# Side chains at the interface: a minibinder for a DUF192 protein

The target, a DUF192 domain-containing protein from Myxococcia (possibly a single domain of it): MSGARAVALLAAALACASPKAPEPARPAARVIVETAAGASHAVRVEVARDEASRTRGLMERSSLAADAGMLFVFDESDVHTFWMRNTLIPLDMIFVDDAGRVVGVVERAEPLTLSPRDVGVPSRYVLEVNGGWAAAHGVKAGDRVRFENVLY

The starting minibinder, 65 residues long: SSDDFLTPAQQKQMKDYEKEQKMLLKERQKAEGKGSAAEIKKAYDKMDAVDERNAEDLAIIAANQ

Folding the sequences together gives this model.
């Protein structure tokens, strides 16, 4: 909380920041959700790999593009919990196990609420997208994901 | 859910925090609609102050889940 609360720096910088020059091409990180019905849906993701980025998550975002999300990558498979602290938009949370199987979905987590969300089974990854995305795309437990430019 | 294991005092504290933050988010959105940079910053600072004021209690609540 304390060190990560240099949010004043973040709020001012992010409102005005834009890349001045693009970095050399690096493949964008994506999560491909493949439903049992045979549909395939791509989500462009920011990847949260370390404790600091996972703790921050999508805090303070005022919007998220329809095909964008955040992929949380954990060091260990466990029953991970999430809250909506400092999170200003509704989110779906799609929990994925080590083998790339969707093990559960929390739909439309309400902004700024602190009750912990989990699906009661171990996961290694969690994909956060706009609230309503999973229902609109028919995503549920038993579906699978593939990763592009996420795992090395 | 670990909500079921919080004390009544912790549940109330969590609910009071949520209510205040939701109220402040509405104030922030109103300031954004007016386009005043000063009012927008003031609204941001209020939400940060509430979060910081509650940070230790929120950490305790999270650890007890």
């Amino acid at each position: 909380m304390s060190g990560a609360r240099a949010v004043a720096l973040l709020a001012a910088a992010l409102a005005c920041a834009s890349p001045k020059a693009p970095e050399p091409a690096r493949p964008a990180a994506r999560v491909i959700v493949e439903t049992a019905a045979g549909a395939s849906h791509a989500v462009r993701v920011e990847v949260a790999r370390d404790e600091a980025s996972r703790t921050r998550g999508l805090m303070e975002r005022s919007s998220l593009a329809a095909d964008a999300g955040m992929l949380f990558v954990f060091d260990e498979s466990d029953v991970h919990t999430f809250w909506m602290r400092n999170t200003l938009i509704p989110l779906d949370m799609i929990f994925v196990d080590d083998a790339g199987r969707v093990v559960g979905v929390v739909e439309r987590a309400e902004p700024l609420t602190l009750s912990p969300r989990d699906v009661g089974v171990p996961s290694r990854y969690v994909l956060e997208v706009n609230g309503g995305w999973a229902a609109a795309h028919g995503v549920k437990a038993g579906d699978r994901v593939r990763f592009e430019n996420v795992l090395y | 859910s670990s909500d079921d294991f919080l004390t009544p005092a912790q549940q109330k504290q969590m609910k009071d925090y949520e209510k205040e933050q939701k109220m402040l988010l509405k104030e922030r959105q109103k300031a954004e609609g007016k386009g005043s940079a000063a009012e927008i910053k003031k609204a941001y600072d209020k939400m940060d102050a509430v979060d910081e004021r509650n940070a230790e209690d929120l950490a305790i609540i999270a650890a007890n889940q």

The site lay in the target's loops. A stretch from E110 to P116 presented two leucines, L112 and L114, while W83 and L88 added further nonpolar surface and R85, N86 and E60 supplied polar and charged groups. The binder's first helix ran along target L112, T113 and L114, and its second faced target W83, R85 and N86.

All structures and binding effects described here were inferred by computation, and none was measured. Each design was made from the best one so far, called the baseline, and compared with it.

## 1. M14→V/Y44→R

Binder M14, in the first helix, rested against target L114, while Y44, in the second, only grazed target E60. They became valine and arginine, and the design came out far ahead in the prediction, making it the baseline.

V14 still met target L114, and R44 found no lasting partner. Binder S2 also reached target P116, and binder L58 reached target L114. A compact valine may have let the helices settle closer, and arginine may have suited the acidic neighborhood, but neither substitution was tested alone.

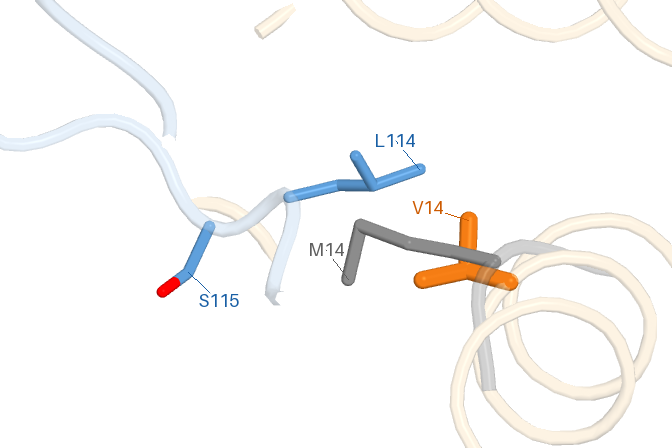
M14→V beside target L114 and S115, with the old side chain in gray, the new one in orange and target residues in blue. Each close-up shows one of several predicted models, with close polar atoms joined by dashes; only those that persist from model to model count as bonds in the text.

## 2. E18→M

Binder E18 lay against target T113 and formed a hydrogen bond with the backbone of target L114. With methionine in its place, the design was much less likely to bind, by the model.

No reliable bound arrangement emerged, so there were no new contacts to read. Methionine has similar reach but no carboxylate, which suggested that the backbone hydrogen bond had helped to position the first helix.

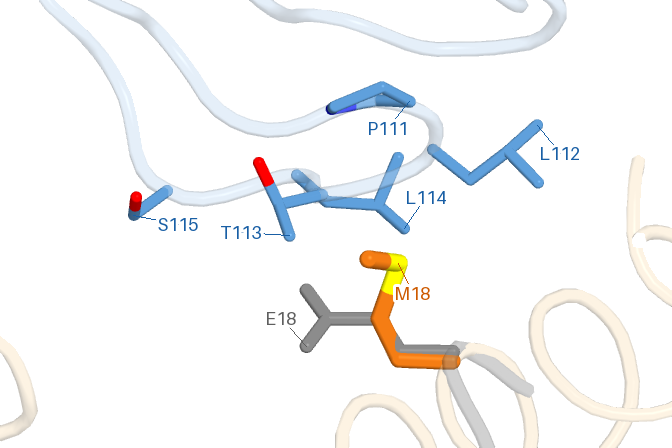
E18→M near target L112, T113 and L114, with the variant laid onto the earlier design's pose.

## 3. E18→N

The same glutamate, partner to target T113 and the L114 backbone, was changed to the shorter, neutral asparagine. This design fell far behind in the prediction.

Again the binder could not be placed with confidence. Asparagine can form hydrogen bonds, so polarity alone appeared insufficient. Together with methionine, it pointed to a need for an acceptor, perhaps a charged one, at glutamate's length.

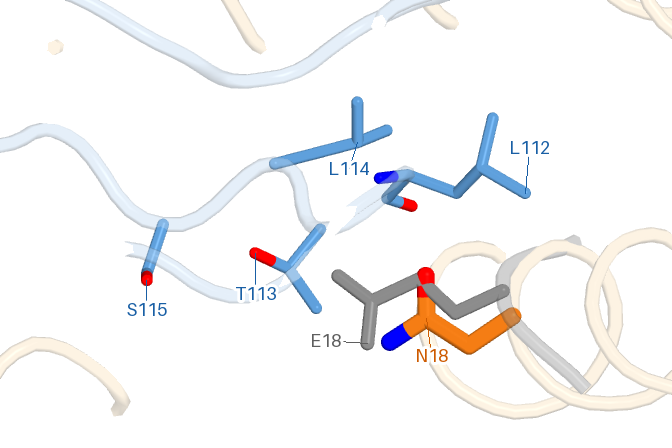
E18→N superimposed on the earlier design's pose, beside target T113, L114 and S115.

## 4. D51→K

In the second helix, binder D51 formed a salt bridge with target R85. Lysine reversed its charge, and the modelled interface deteriorated sharply.

K51 made only glancing contact with target E60 and N86, and binder M47 came away from target L112. A long, positive side chain was probably unwelcome near the target's arginine, a penalty beyond simply removing an ion pair.

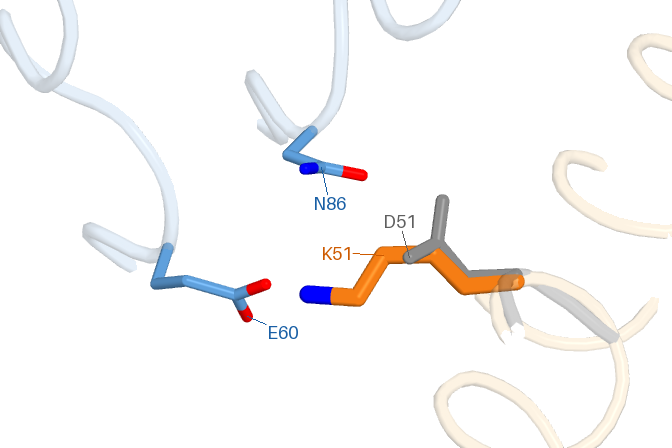
D51→K with target E60 and N86, the old binder laid onto the new pose.

## 5. R28→P

Binder R28, in the first helix, paired with target E60 through a salt bridge. Substituting proline gave a design predicted to bind much more weakly.

P28 had no consistent contact. Binder L25 left target L88, and binder S2 and Q65 both left target P116, although binder K22 and I61 picked up target L112 and L114, respectively. Proline lacks the backbone NH that a helix relies on, so distortion plausibly explained these scattered changes.

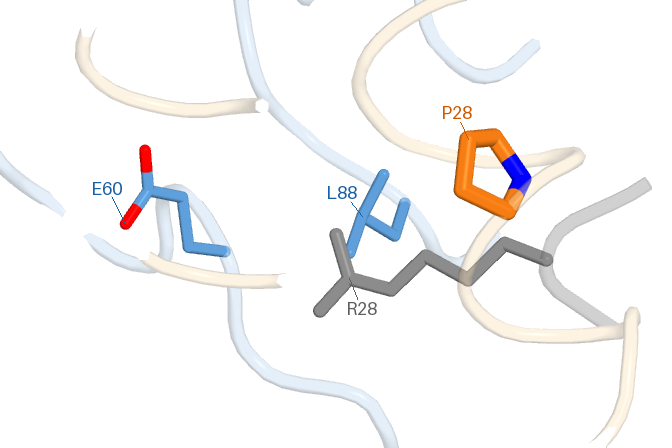
R28→P alongside target E60 and L88.

## 6. K22→Y

Binder K22 lay along target E110 and made a salt bridge with it. When it became tyrosine, the design came out behind in the prediction.

Y22 merely brushed target L112. The likely cost was the exchange of a flexible, complementary charge for a neutral ring that found little surface to cover.

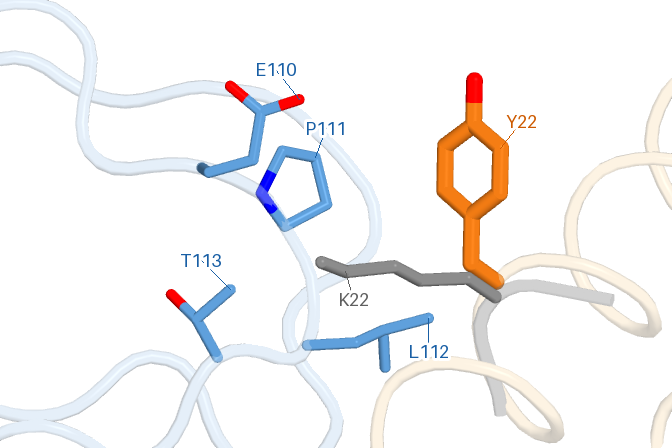
K22→Y near target E110, P111 and L112.

## 7. R28→L

Binder R28, the salt-bridge partner of target E60, was this time replaced by leucine. The modelled interface improved, and the design became the baseline.

L28 only skimmed target L88, but binder R44 now formed hydrogen bonds with target S62 and the backbone of E60. Removing one arginine may have freed that loop for the other. The salt bridge was evidently dispensable, and since leucine favors helices, the result supported backbone disruption as proline's problem.

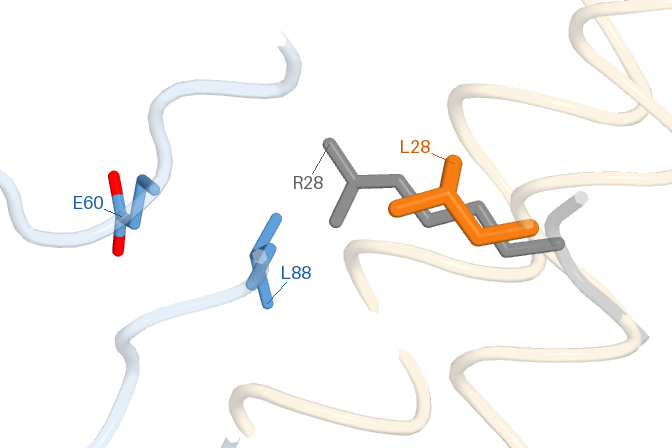
R28→L alongside target E60 and L88.

## 8. L58→Y

Binder L58, in the second helix, leaned on target R85. With the larger, aromatic tyrosine there, the design was less likely to bind, by the model.

Y58 met target W83 and L114 instead, while binder Y17 gained contacts with target R85 and L112 and a hydrogen bond to the N86 backbone. These additions did not explain the decline, though the ring may have fitted less comfortably than leucine.

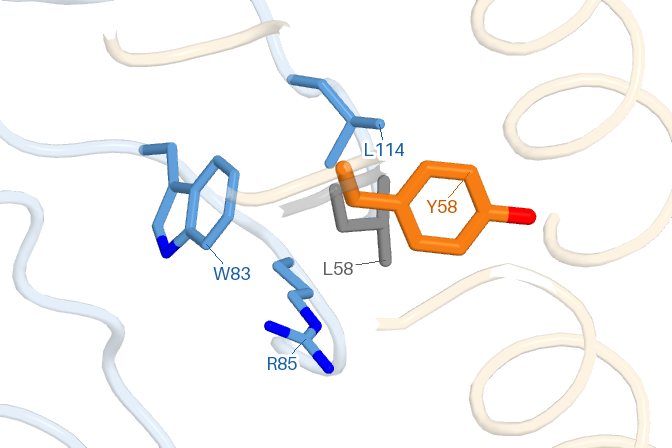
L58→Y among target W83, R85 and L114, the old binder laid onto the new pose.

## 9. L25→M

Binder L25 sat against two target leucines, L88 and L112. Its replacement by the longer, unbranched methionine was predicted to weaken binding.

M25 kept both partners and added target P111, and binder K22 reached target L112. Touching more residues thus brought no benefit. Possibly the flexible methionine cost more to hold in place, or matched the patch less closely.

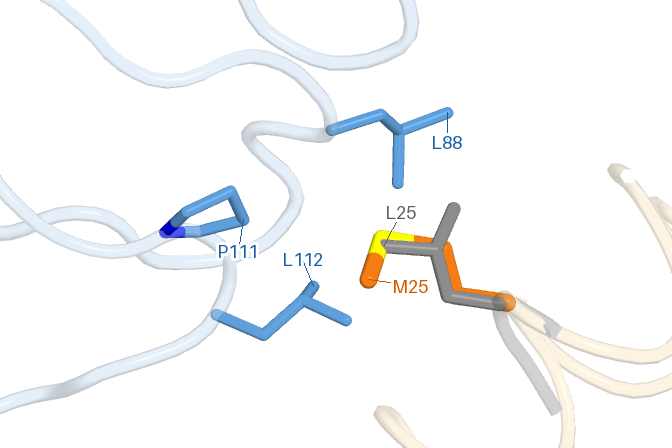
L25→M against target L88, P111 and L112.

## 10. D57→L

Binder D57, in the second helix, had no persistent contact with the target and was changed to leucine. The design was predicted to bind more tightly and was carried forward as the baseline.

L57 did not engage the target either. Nearby, however, binder L58 gained target W83 and binder I61 gained target L114, while in the other helix K22 settled against target E110. The benefit was presumably indirect: leucine suits a helix better than aspartate and may have steadied this segment.

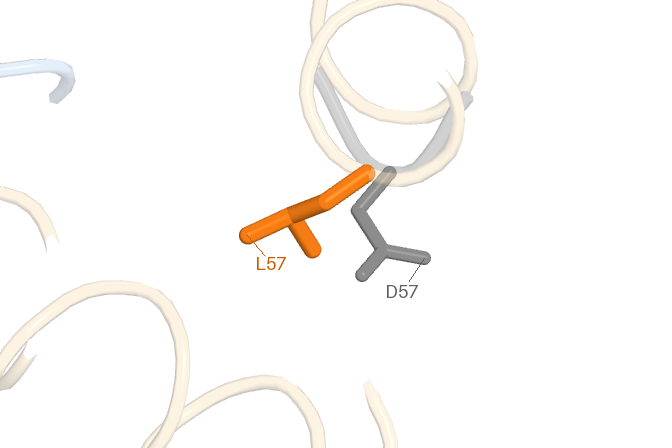
D57→L, with no target residue close enough to be drawn.

## 11. S2→D

Binder S2, in the N-terminal loop, touched target P116. Introducing aspartate left the prediction about where it was, and the baseline was kept.

D2 had no regular partner, and binder Q65 lost its contact with target W83. Both ends of the chain could therefore loosen at little apparent cost, suggesting that these contacts were peripheral.

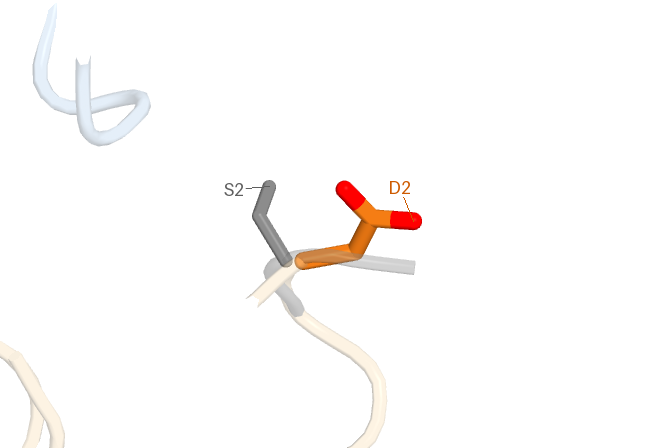
S2→D with the old binder laid onto the new pose and no target residue near enough to show.

## 12. K15→A/A62→G

Binder K15 made no sustained contact, whereas binder A62 rested on target W83. They were trimmed to alanine and glycine, respectively. The modelled interface neither improved nor deteriorated appreciably, so the baseline stood.

A15 stayed clear of the target, and G62 retained only a faint contact with target W83. Unless the substitutions offset each other, neither the lysine nor the methyl group had contributed much.

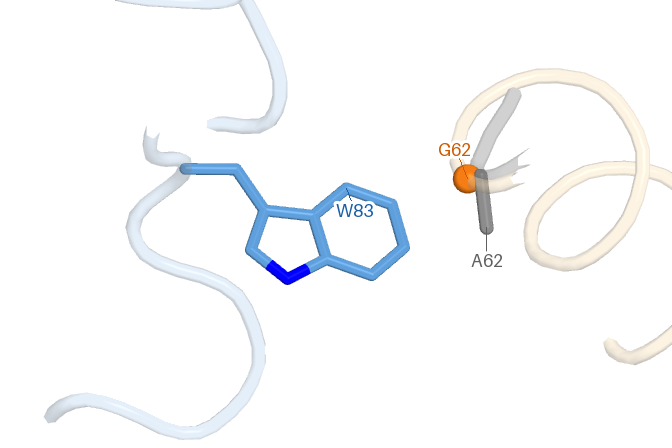
A62→G next to target W83.

## 13. Q21→Y

Midway along the first helix, binder Q21 pressed against target L112. Tyrosine at this position put the design far behind in the prediction.

Y21 formed a hydrogen bond with target N86, and the binder moved on the site. Binder F5 gained target P116, and binder K22 traded its packing against target E110 for L112. Binder L25 lost target L112, and binder E32 lost a hydrogen bond to target S62. The ring probably could not fit without displacing the helix.

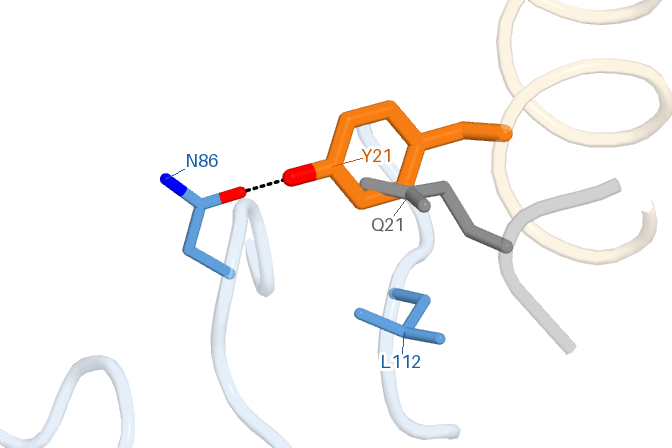
Q21→Y with target N86 and L112.

## 14. L25→V

Binder L25, in contact with target L88 and L112, was shortened to valine. By the model, binding became less likely.

V25 reached the same two leucines, so the contacts alone gave no explanation. Valine may have filled the space less fully, and it is also less suited to helices. With methionine behind as well, this position seemed to prefer leucine's particular shape.

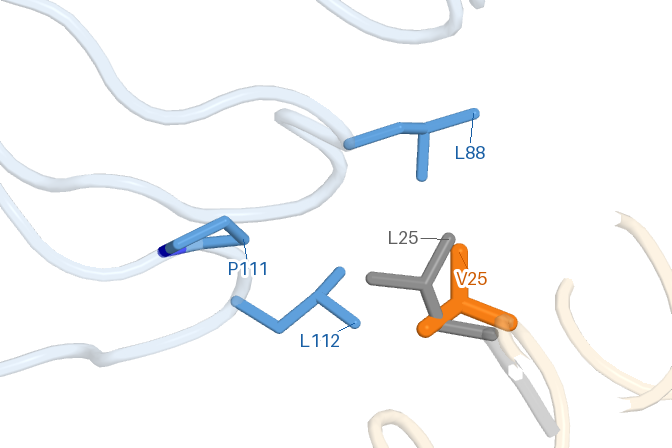
L25→V against target L88, P111 and L112.

## 15. A62→W

The small binder A62, lying on target W83, was enlarged to tryptophan. The design finished roughly level in the prediction and did not replace the baseline.

W62 met the same target residue and gained no other partner. Since both glycine and tryptophan had been tolerated, the position probably lay at an open edge where size mattered little.

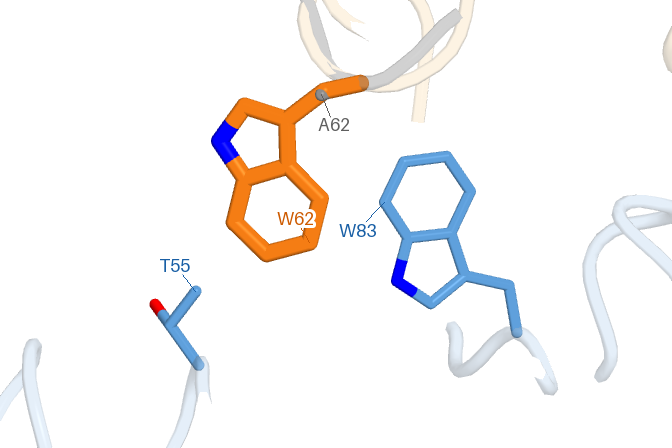
A62→W near target T55 and W83.

## 16. Q21→E

Binder Q21, the neighbor of target L112, became glutamate, which has almost the same shape but a negative charge. The modelled interface deteriorated greatly.

E21 kept target L112, touched R85 and formed a hydrogen bond with the N86 backbone, but the binder shifted again. Binder F5, Y17 and K22 made new contacts, while K22 lost its salt bridge to target E110 and binder E32 its hydrogen bond to target S62. Attraction to target R85 may have drawn the helix out of place. Like tyrosine, glutamate seemed to upset an alignment that glutamine preserved.

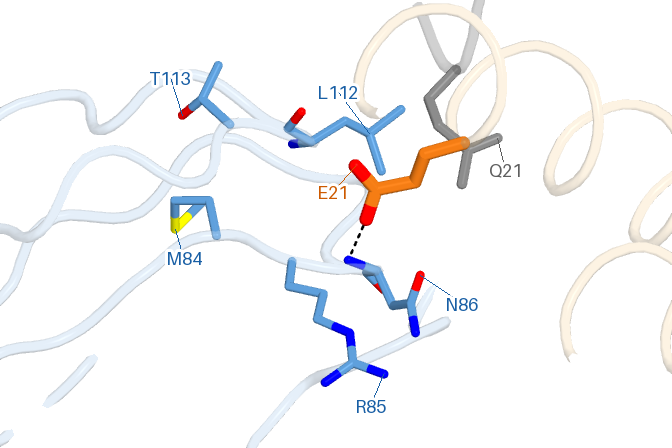
Q21→E among target R85, N86 and L112.

## 17. Y17→E

The ring of binder Y17 covered part of target L114. With glutamate substituted, the design was predicted to bind more weakly.

E17 scarcely reached that leucine, although binder E18 now lay against it. A charged side chain was probably a poor replacement for a broad aromatic face over this nonpolar patch.

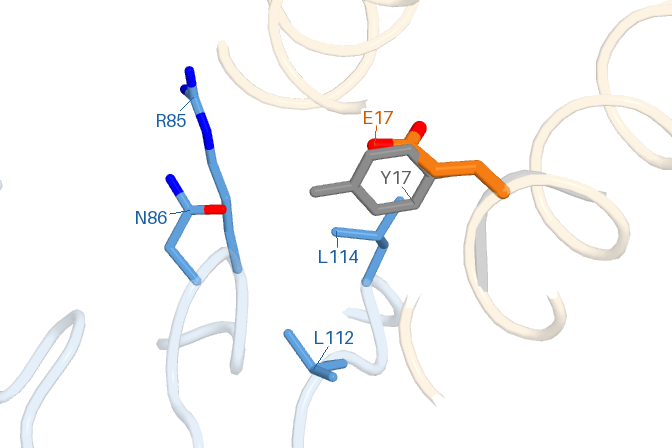
Y17→E with target R85, N86, L112 and L114.

## 18. R44→N/D51→T

Binder R44 made hydrogen bonds to target S62 and the E60 backbone, and binder D51 held its salt bridge with target R85. They became asparagine and threonine, and the design came out behind in the prediction.

N44 had no stable contact, while T51 formed a hydrogen bond with target N86 in place of the salt bridge. Asparagine was probably too short to reach the loop, and threonine may have strained the helix, but their shares of the loss could not be separated.

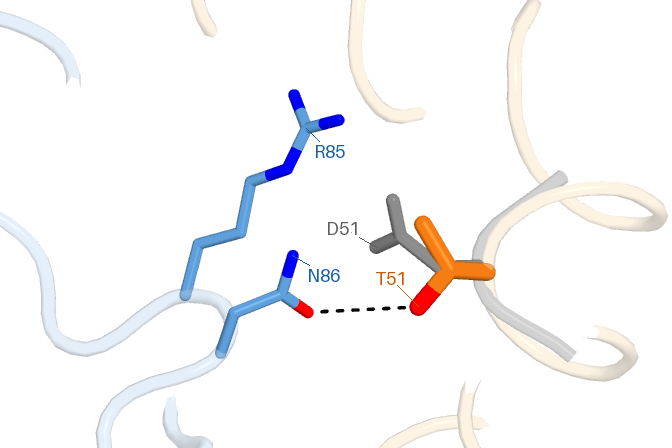
D51→T beside target R85 and N86.

## 19. M23→A/D51→N

Binder M23, which had no regular target partner, became alanine, and binder D51, paired with target R85, became asparagine. Predicted binding was essentially unchanged, and the baseline remained.

A23 stayed out of the interface, N51 formed a hydrogen bond with target N86, and binder L58 lost target W83. Barring compensation from alanine, a neutral side chain of aspartate's shape seemed an adequate replacement. Lysine's large penalty at this position therefore more likely reflected its charge or length than the missing salt bridge.

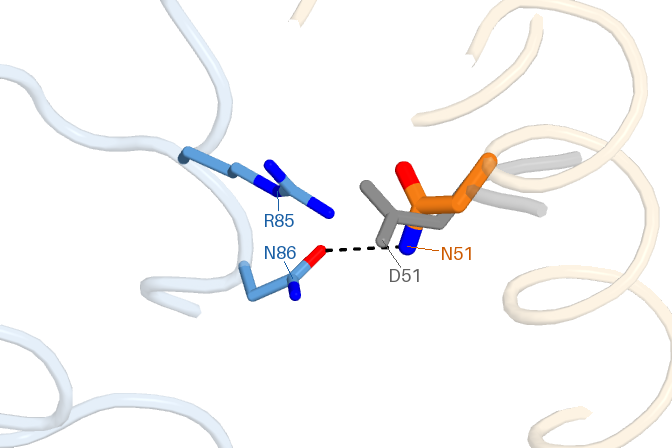
D51→N beside target R85 and N86.

## The final design

Design 10 was the best overall. It carried M14→V/R28→L/Y44→R/D57→L, came out far ahead of the start in the prediction, and had a confidently modelled interface.

Its sequence: SSDDFLTPAQQKQVKDYEKEQKMLLKELQKAEGKGSAAEIKKARDKMDAVDERNAELLAIIAANQ

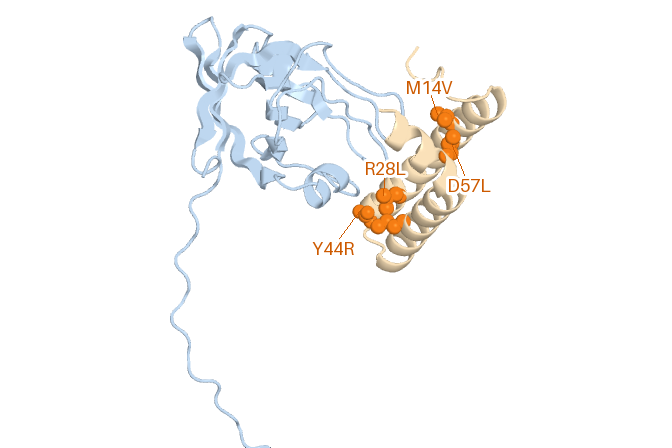
The whole final complex, with the target in pale blue, the binder in pale orange and the side chains that differ from the start as orange spheres.

## What the predictions favored for this target

The predictions favored a first helix closely matched to the target's E110–L114 stretch. On the binder, that meant glutamate at 18 for the target L114 backbone, neutral glutamine at 21 against target L112, and lysine at 22 opposite target E110. Nonpolar cover came from binder V14 and Y17 over target L114, and from leucine at 25 against target L88 and L112.

In the second helix, they favored a short polar residue at 51, aspartate or apparently asparagine, near target R85 and N86. Binder L58 and I61 covered target W83 and L114, and binder R44 reached target E60 and S62. Leucines at binder positions 28 and 57 seemed to help indirectly, while positions 2, 15, 23 and 62 tolerated the substitutions tried.

The binder changes to avoid, by the model, were replacing E18, adding bulk or negative charge at 21, placing lysine at 51 and putting proline within the first helix. Smaller predicted penalties came with tyrosine at 22 or 58, glutamate at 17, and a longer or shorter side chain at 25.